The target is an HMA domain-containing protein from an unclassified Spirochaetota bacterium.

Target sequence: MGCKYRRERKEIKGHASSMVIIKFRDELDEEKFARVKGILASDPKVRDIHYRGKKISFQAGDGADLDFLVDVLEKNSFLIEE

Starting nanobody, numbered sequentially along the chain: QVQLQESGGGLVQPGGSLRLSCAASGRTISGDSVSWFRQAPGKEREFVAVASGRDGSTFYADSVQGRFTVSRDDAKNTVYLQMNSLKPEDTAVYYCAILGLDPVNELRRYWGQGTQVTVSS

Backbone model:
């Protein structure tokens, strides 16, 4: 079982959750974090959401819709730092 | 590494049309959302449109809704922005972008070089 997953190393090794970090342009506080967490937690594959400074981190299970989540975040004025 | 190259910009009169292309290499963009942004002189880069690779949905900034149409041709690994009824305020450098994780799992937007659109009489 485990050996087969290692042979498919490319873009399809989403069988395990991955740590994802998003760095925003502005500092987060408890109020902003609550809003960001609400958006991220709408995806059931997103877990373990934390923040520190400008960064938010979470675990994303296979198939988490990162493009959609970022689109929603940015439409709500949470802009990713370049 | 993904590389994005915009093309199709130029000088056009108010009311005119242009079609921009964003050709990707180094990565198949099928399944990825591809966004268009623009930056006018002295202003911050602003969102214009996005073509979702997941469900085919599109979203537009209010300022371009009804005038711009984003589309994708996954077989050519290319995204297009059809711009109609152009106005002087559409003058900007237009960029396409996609999201990806860097080696330390930080989510980053990868940008093309940009193509200049100038709407002027």
């Amino acid at each position: 079982m485990g050996c087969k997953y290692r042979r498919e190393r490319k873009e399809i090794k989403g069988h395990a959750s991955s740590m994802v970090i998003i760095k925003f342009r502005d500092e987060l506080d408890e109020e902003k974090f609550a809003r960001v967490k609400g958006i991220l937690a709408s995806d059931p594959k997103v877990r373990d959401i934390h923040y520190r400074g400008k960064k938010i981190s979470f675990q994303a299970g296979d198939g988490a819709d990162l493009d959609f989540l970022v689109d929603v975040l940015e439409k709500n004025s949470f802009l990713i730092e370049e | 590494q993904v590389q994005l190259q915009e093309s199709g910009g130029g000088l056009v009169q108010p009311g005119g049309s242009l079609r921009l292309s964003c050709a990707a290499s180094g990565r198949t963009i099928s399944g990825d959302s591809v966004s268009w942004f623009r930056q006018a002189p002295g202003k911050e880069r602003e969102f214009v449109a996005v073509a979702s690779g997941r469900d085919g949905s599109t979203f537009y900034a209010d300022s371009v809704q009804g005038r711009f149409t984003v589309s994708r041709d996954d077989a050519k690994n290319t995204v297009y922005l059809q711009m109609n009824s152009l106005k002087p305020e559409d003058t900007a450098v237009y960029y396409c972008a996609i999201l990806g994780l860097d080696p330390v799992n930080e989510l980053r937007r990868y940008w093309g070089q940009g193509t200049q659109v100038t709407v002027s009489s």

All structures and binding effects described here were computed, not measured.

## Mutant 1: L107G

Leu107 in the binder's CDR3 made a backbone hydrogen bond with the target's strand residue Ile21 and packed against Ile22. With glycine there, the mutant was predicted to bind far worse than the starting design. No reliable pose emerged, suggesting that the backbone pairing needed a hydrophobic side chain to anchor it.

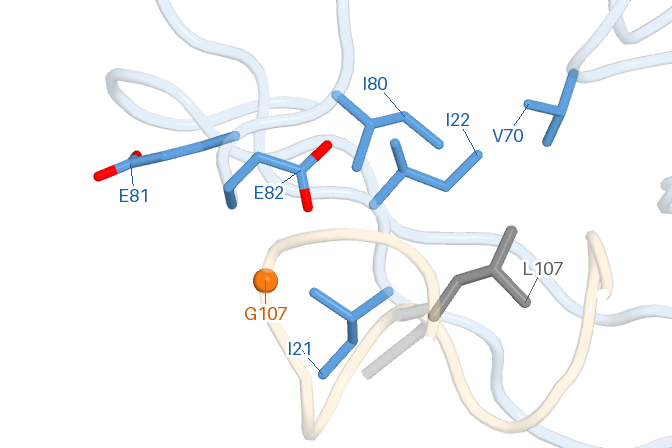
L107G overlaid on the earlier pose near target Ile21 and Ile22, with the old side chain gray, the new residue orange and target residues blue. The close-ups each come from a single predicted structure, whose polar contacts are dashed; the text follows the consensus of the predictions, so the two can differ.

## Mutant 2: L99A

Leu99, also in CDR3, rested against Asp67 and Val70 on a target helix. Alanine scored below the starting design. The binder's placement became uncertain, perhaps because a methyl group could not cover the same surface.

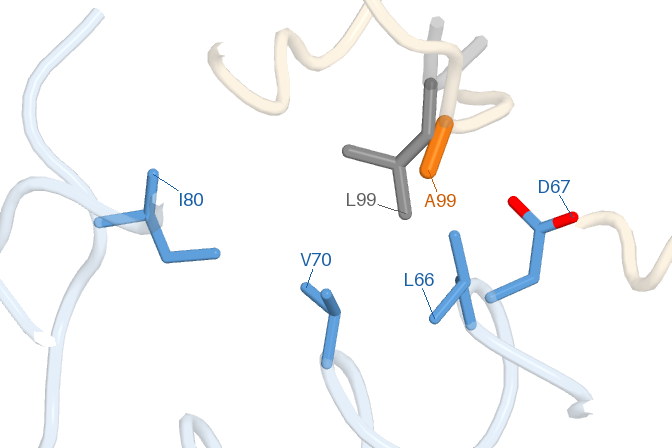
L99A beside target Asp67 and Val70.

## Mutant 3: D32R

Asp32 in CDR1 sat close to the target's Asp67, pairing like charges. The reversal was computed to be favorable, and this mutant became the current lead. The pose shifted and binder Ser33 gained a backbone hydrogen bond to Asp67. Arg32 itself only grazed that residue, so relief of repulsion probably mattered more than direct contact.

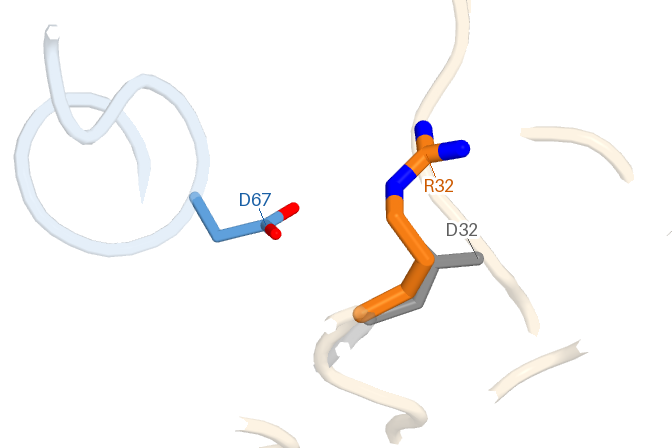
D32R beside target Asp67.

## Mutant 4: E106D

Glu106 in CDR3 lay against the target's Ile21 and formed a salt bridge with Lys55. Aspartate was predicted to be strongly deleterious relative to the current lead, and no dependable pose was found. The charge was unchanged, which pointed to length: glutamate's extra methylene likely let it cover Ile21 and still reach Lys55.

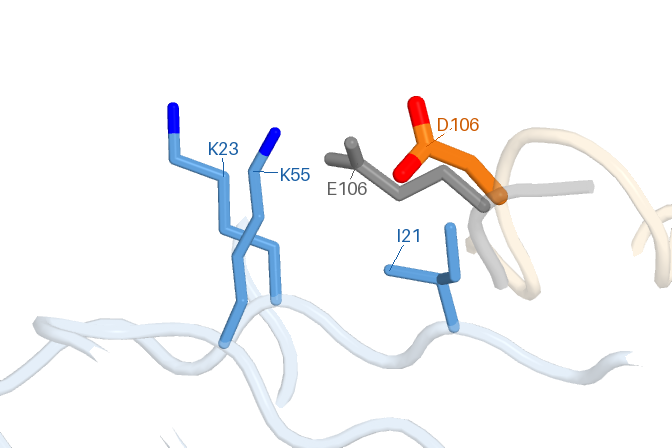
E106D with target Ile21, Lys23 and Lys55.

## Mutant 5: R54Y

Arg54 in CDR2 packed against the target's loop residue Asp65 and made a salt bridge to it. The tyrosine mutant was predicted to bind worse than the current lead. In a shifted pose, Tyr54 touched target Gly63 instead, and binder Phe59 lost contact with target Lys75. A neutral ring apparently could not replace the ion pair.

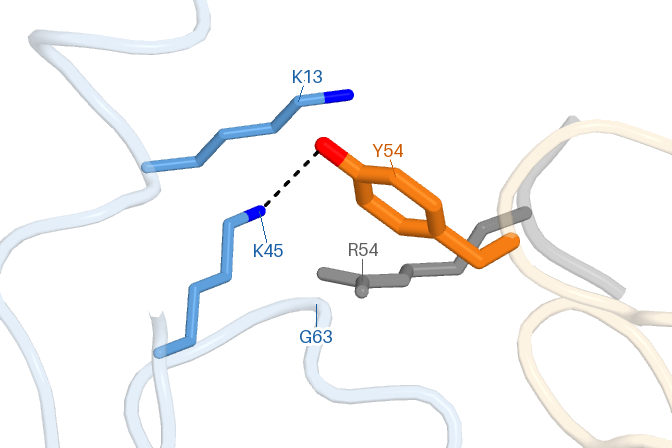
R54Y near target Gly63, with the old binder overlaid on the new pose.

## Mutant 6: R109Y

Arg109 in CDR3 formed a salt bridge with Glu74 on the target helix. Tyrosine scored far below the current lead. The pose moved, Tyr109 packed against Glu74 and hydrogen-bonded to it, and binder Leu107 reached target Leu66. These contacts seemed a poor exchange for a positive charge facing an acidic surface.

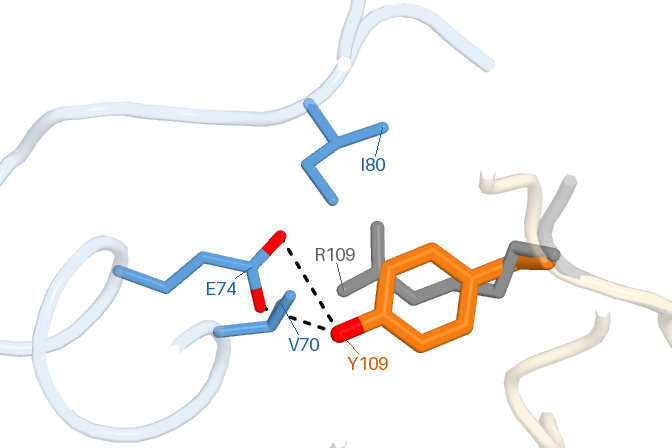
R109Y near target Val70, Glu74 and Ile80, with the old binder overlaid on the new pose.

## Mutant 7: L99F

In the current lead, binder Leu99 contacted the target's Val70. Enlarging it to phenylalanine was computed to be unfavorable. The ring kept Val70 and added Ile80, but the pose shifted, so the extra bulk may have disturbed the fit elsewhere.

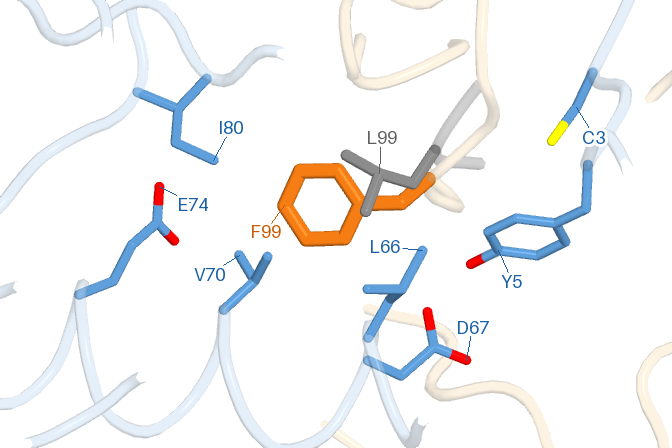
L99F with target Asp67, Val70 and Ile80.

## Mutant 8: L99T

Threonine next replaced the binder's Leu99 against target Val70. This mutant was predicted to bind much worse than the current lead. Thr99 hydrogen-bonded to target Asp67 and gave up Val70, which binder Leu107 now touched. Together with alanine and phenylalanine, this suggested a need for a nonpolar side chain of about leucine's size.

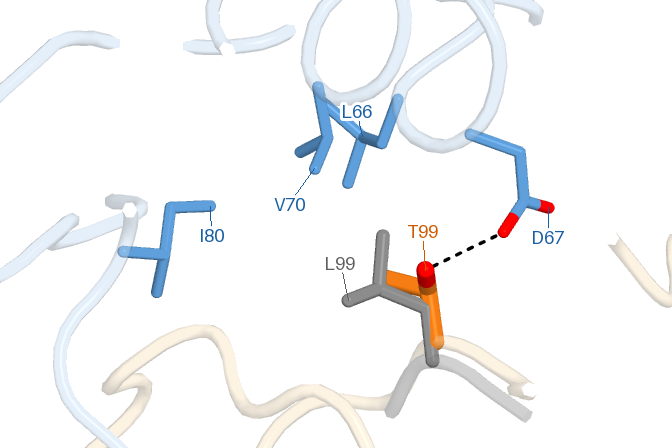
L99T beside target Asp67 and Val70.

## Mutant 9: N105R

Asn105 in CDR3 packed against the target's Met19, hydrogen-bonded to its backbone, and paired backbone to backbone with Ile21. Arginine was computed to be highly unfavorable against the current lead. The pose shifted and only the Ile21 pairing survived. A long, charged side chain may have been hard to accommodate at the strand's edge.

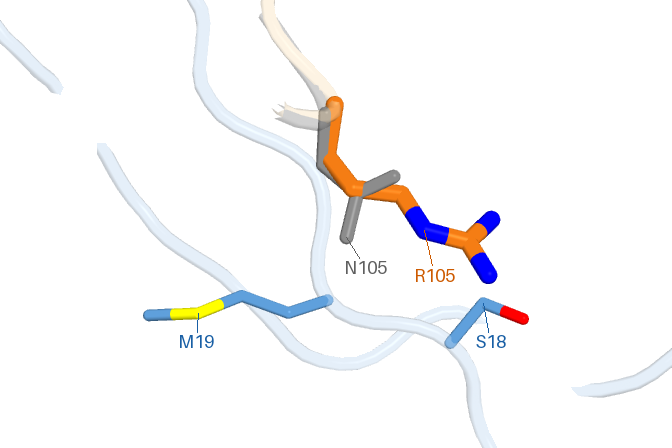
N105R near target Ser18 and Met19.

## Mutant 10: L107Y

Binder Leu107 now touched both Val20 and Ile22 of the target, alongside its backbone bond to Ile21. The tyrosine mutant scored well below the current lead. It had no convincing pose, plausibly because the large, polar-tipped ring did not fit this aliphatic site.

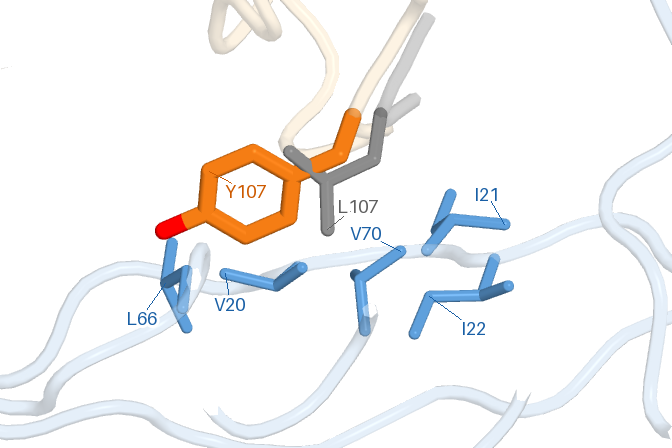
L107Y overlaid on the earlier pose near target Val20, Ile21 and Ile22.

## Mutant 11: R54K

Lysine replaced binder Arg54, the salt-bridge partner of target Asp65. The substitution was predicted to be deleterious relative to the current lead. Lys54 still touched Asp65, but the salt bridge disappeared, as did the backbone bond from binder Ser33 to target Asp67. Since tyrosine had also fallen short, arginine's reach and broad guanidinium group appeared to matter beyond charge alone.

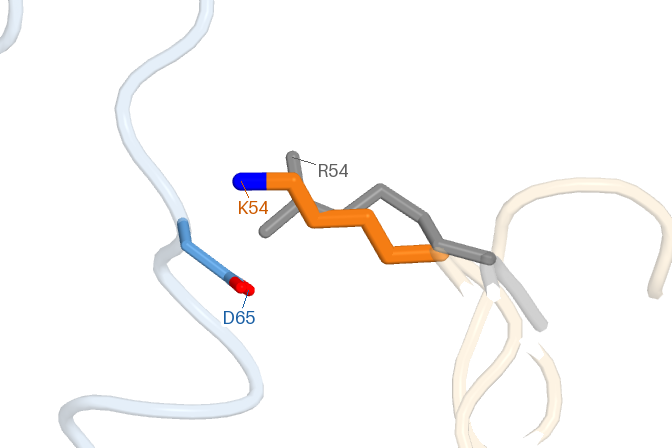
R54K beside target Asp65.

## Mutant 12: N105G

This substitution removed the side chain of binder Asn105, which contacted target Met19. The mutant was predicted to bind better and became the current lead, carrying D32R+N105G. Gly105 lost Met19 but kept the backbone bond to Ile21. Elsewhere, binder Arg45 gained a backbone hydrogen bond with target Arg25, and binder Arg109 packed against target Glu82.

Both substitutions at position 105 had lost Met19, so that loss could not explain their opposite outcomes. Glycine's small size or backbone freedom may have helped the loop settle against the strand.

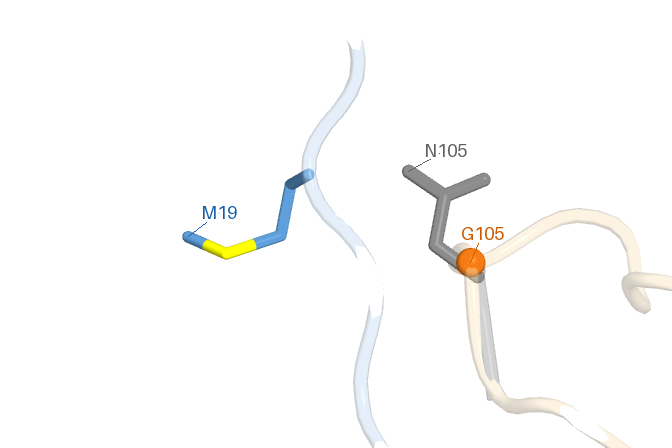
N105G beside target Met19.

## Mutant 13: L107N

Asparagine replaced binder Leu107, which lay against target Val20 and Ile22. It was predicted to be severely deleterious compared with the current lead. The model settled on no clear pose. Asparagine is close to leucine in size, so its polar amide was the likely liability.

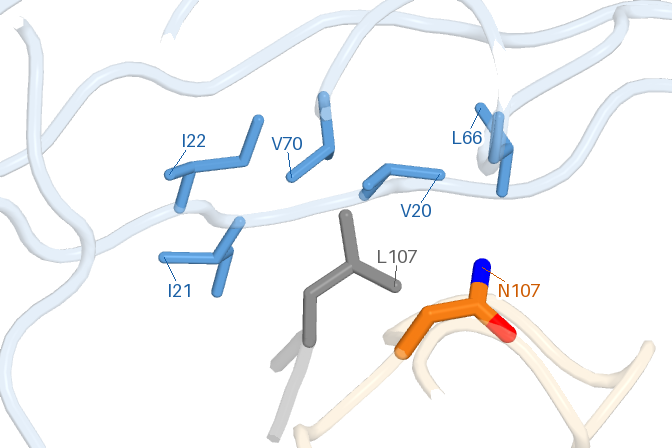
L107N overlaid on the earlier pose near target Val20, Ile21 and Ile22.

## Mutant 14: L107I

Binder Leu107, still against target Val20 and Ile22, was exchanged for its isomer. Isoleucine scored above the current lead and was carried forward with D32R+N105G. Ile107 kept those contacts and the Ile21 backbone bond, and also reached Val70 on the helix.

As the pose shifted, binder Pro103 gained a backbone hydrogen bond with target Arg7, and binder Arg109 met target Ile80. The binder's Glu44 and Arg45 lost their links to target Arg25. Unlike glycine, tyrosine or asparagine, isoleucine preserved leucine's size and hydrophobicity, and its β-branching probably suited both the strand pairing and the space beside the helix.

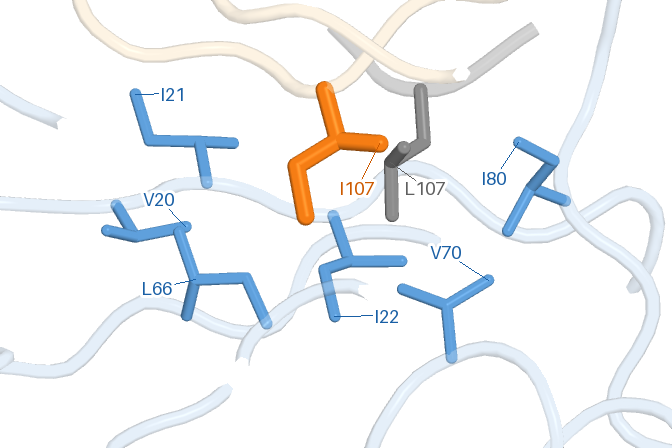
L107I with target Val20, Ile21, Ile22 and Val70.

## Mutant 15: P103Q

Pro103 in CDR3 hydrogen-bonded through its backbone to the target's Arg7. Glutamine was predicted to be neutral, leaving the current lead in place. Gln103 made no persistent target contact, implying that the Arg7 bond contributed little.

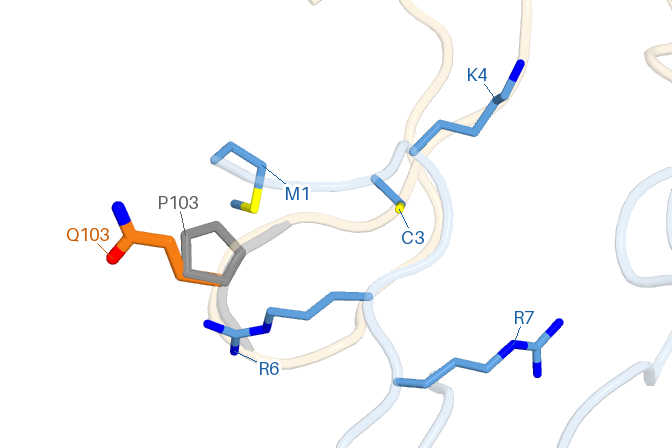
P103Q near target Lys4, Arg6 and Arg7.

## Mutant 16: D102G

Asp102 in CDR3 only brushed the target's Arg7. The glycine mutant was predicted to bind worse than the current lead. Gly102 had no lasting contact, and the pose shifted. Binder Glu106 lost target Ile21 and Lys55, and binder Pro103 lost Arg7, although binder Arg45 and Leu99 regained target Arg25 and Asp67, respectively.

Asp102's own contacts did not explain the result. It may have held CDR3 in the shape that positioned Glu106.

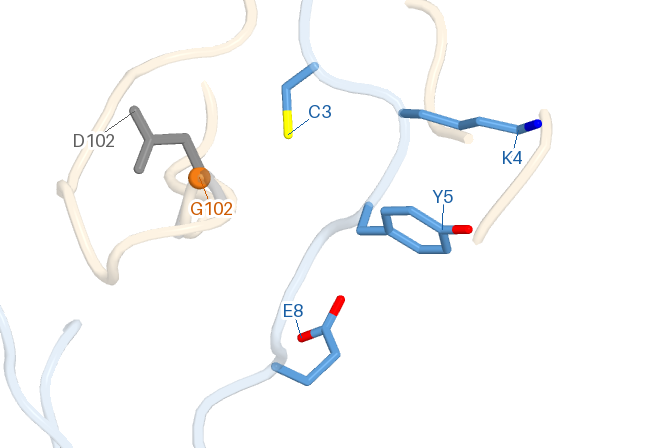
D102G near target Cys3, Lys4, Tyr5 and Glu8.

## Mutant 17: P103D

Aspartate replaced binder Pro103, whose backbone bonded to target Arg7. It scored about level with the current lead and was not kept. Asp103 made only glancing contact with target Arg7 and Arg9, apparently too little to profit from their opposite charge.

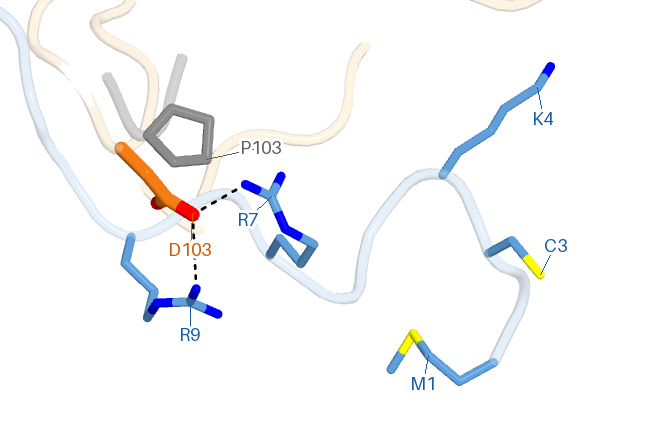
P103D near target Arg7 and Arg9.

## The final design and what the target favors

The best design, D32R+N105G+L107I, was predicted to bind far better than the starting nanobody, with a confidently modelled interface.

Final sequence: QVQLQESGGGLVQPGGSLRLSCAASGRTISGRSVSWFRQAPGKEREFVAVASGRDGSTFYADSVQGRFTVSRDDAKNTVYLQMNSLKPEDTAVYYCAILGLDPVGEIRRYWGQGTQVTVSS

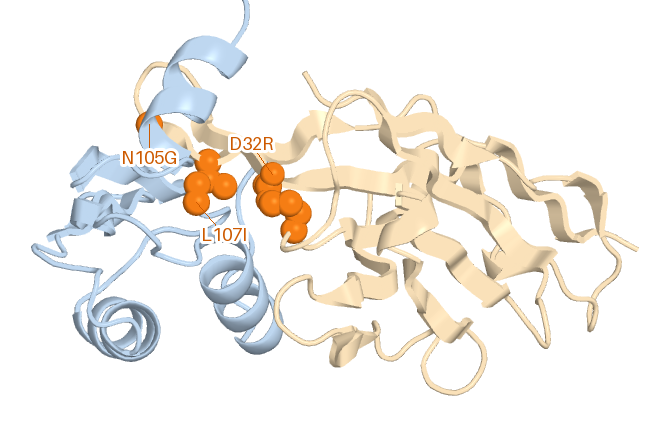
The final complex, with the target pale blue, the binder pale orange and the D32R+N105G+L107I side chains as orange spheres.

The predictions favored a CDR3 paired with the target strand at Ile21 through the backbones of binder residues 105 and 107. Position 107 was best served by a mid-sized aliphatic side chain, with isoleucine contacting target Val20, Ile22 and Val70. Binder position 99 preferred leucine against Val70, 105 did best as glycine, and 106 needed glutamate's length to reach target Lys55.

Around this core, the predictions favored arginines facing the target's acidic residues. In the final model, binder Arg32 formed a salt bridge with Asp67, Arg54 with Asp65, and Arg109 with Glu74 and Glu82. The binder's Ser33, Phe59 and Trp111 also contacted the target but were never varied.

The modelled results argued against an acid at binder position 32, tiny, polar or aromatic residues at 99 and 107, arginine at 105, and replacing the arginines at 54 or 109. Position 103 tolerated both substitutions tried, whereas glycine at 102 was disfavored even though Asp102 scarcely touched the target.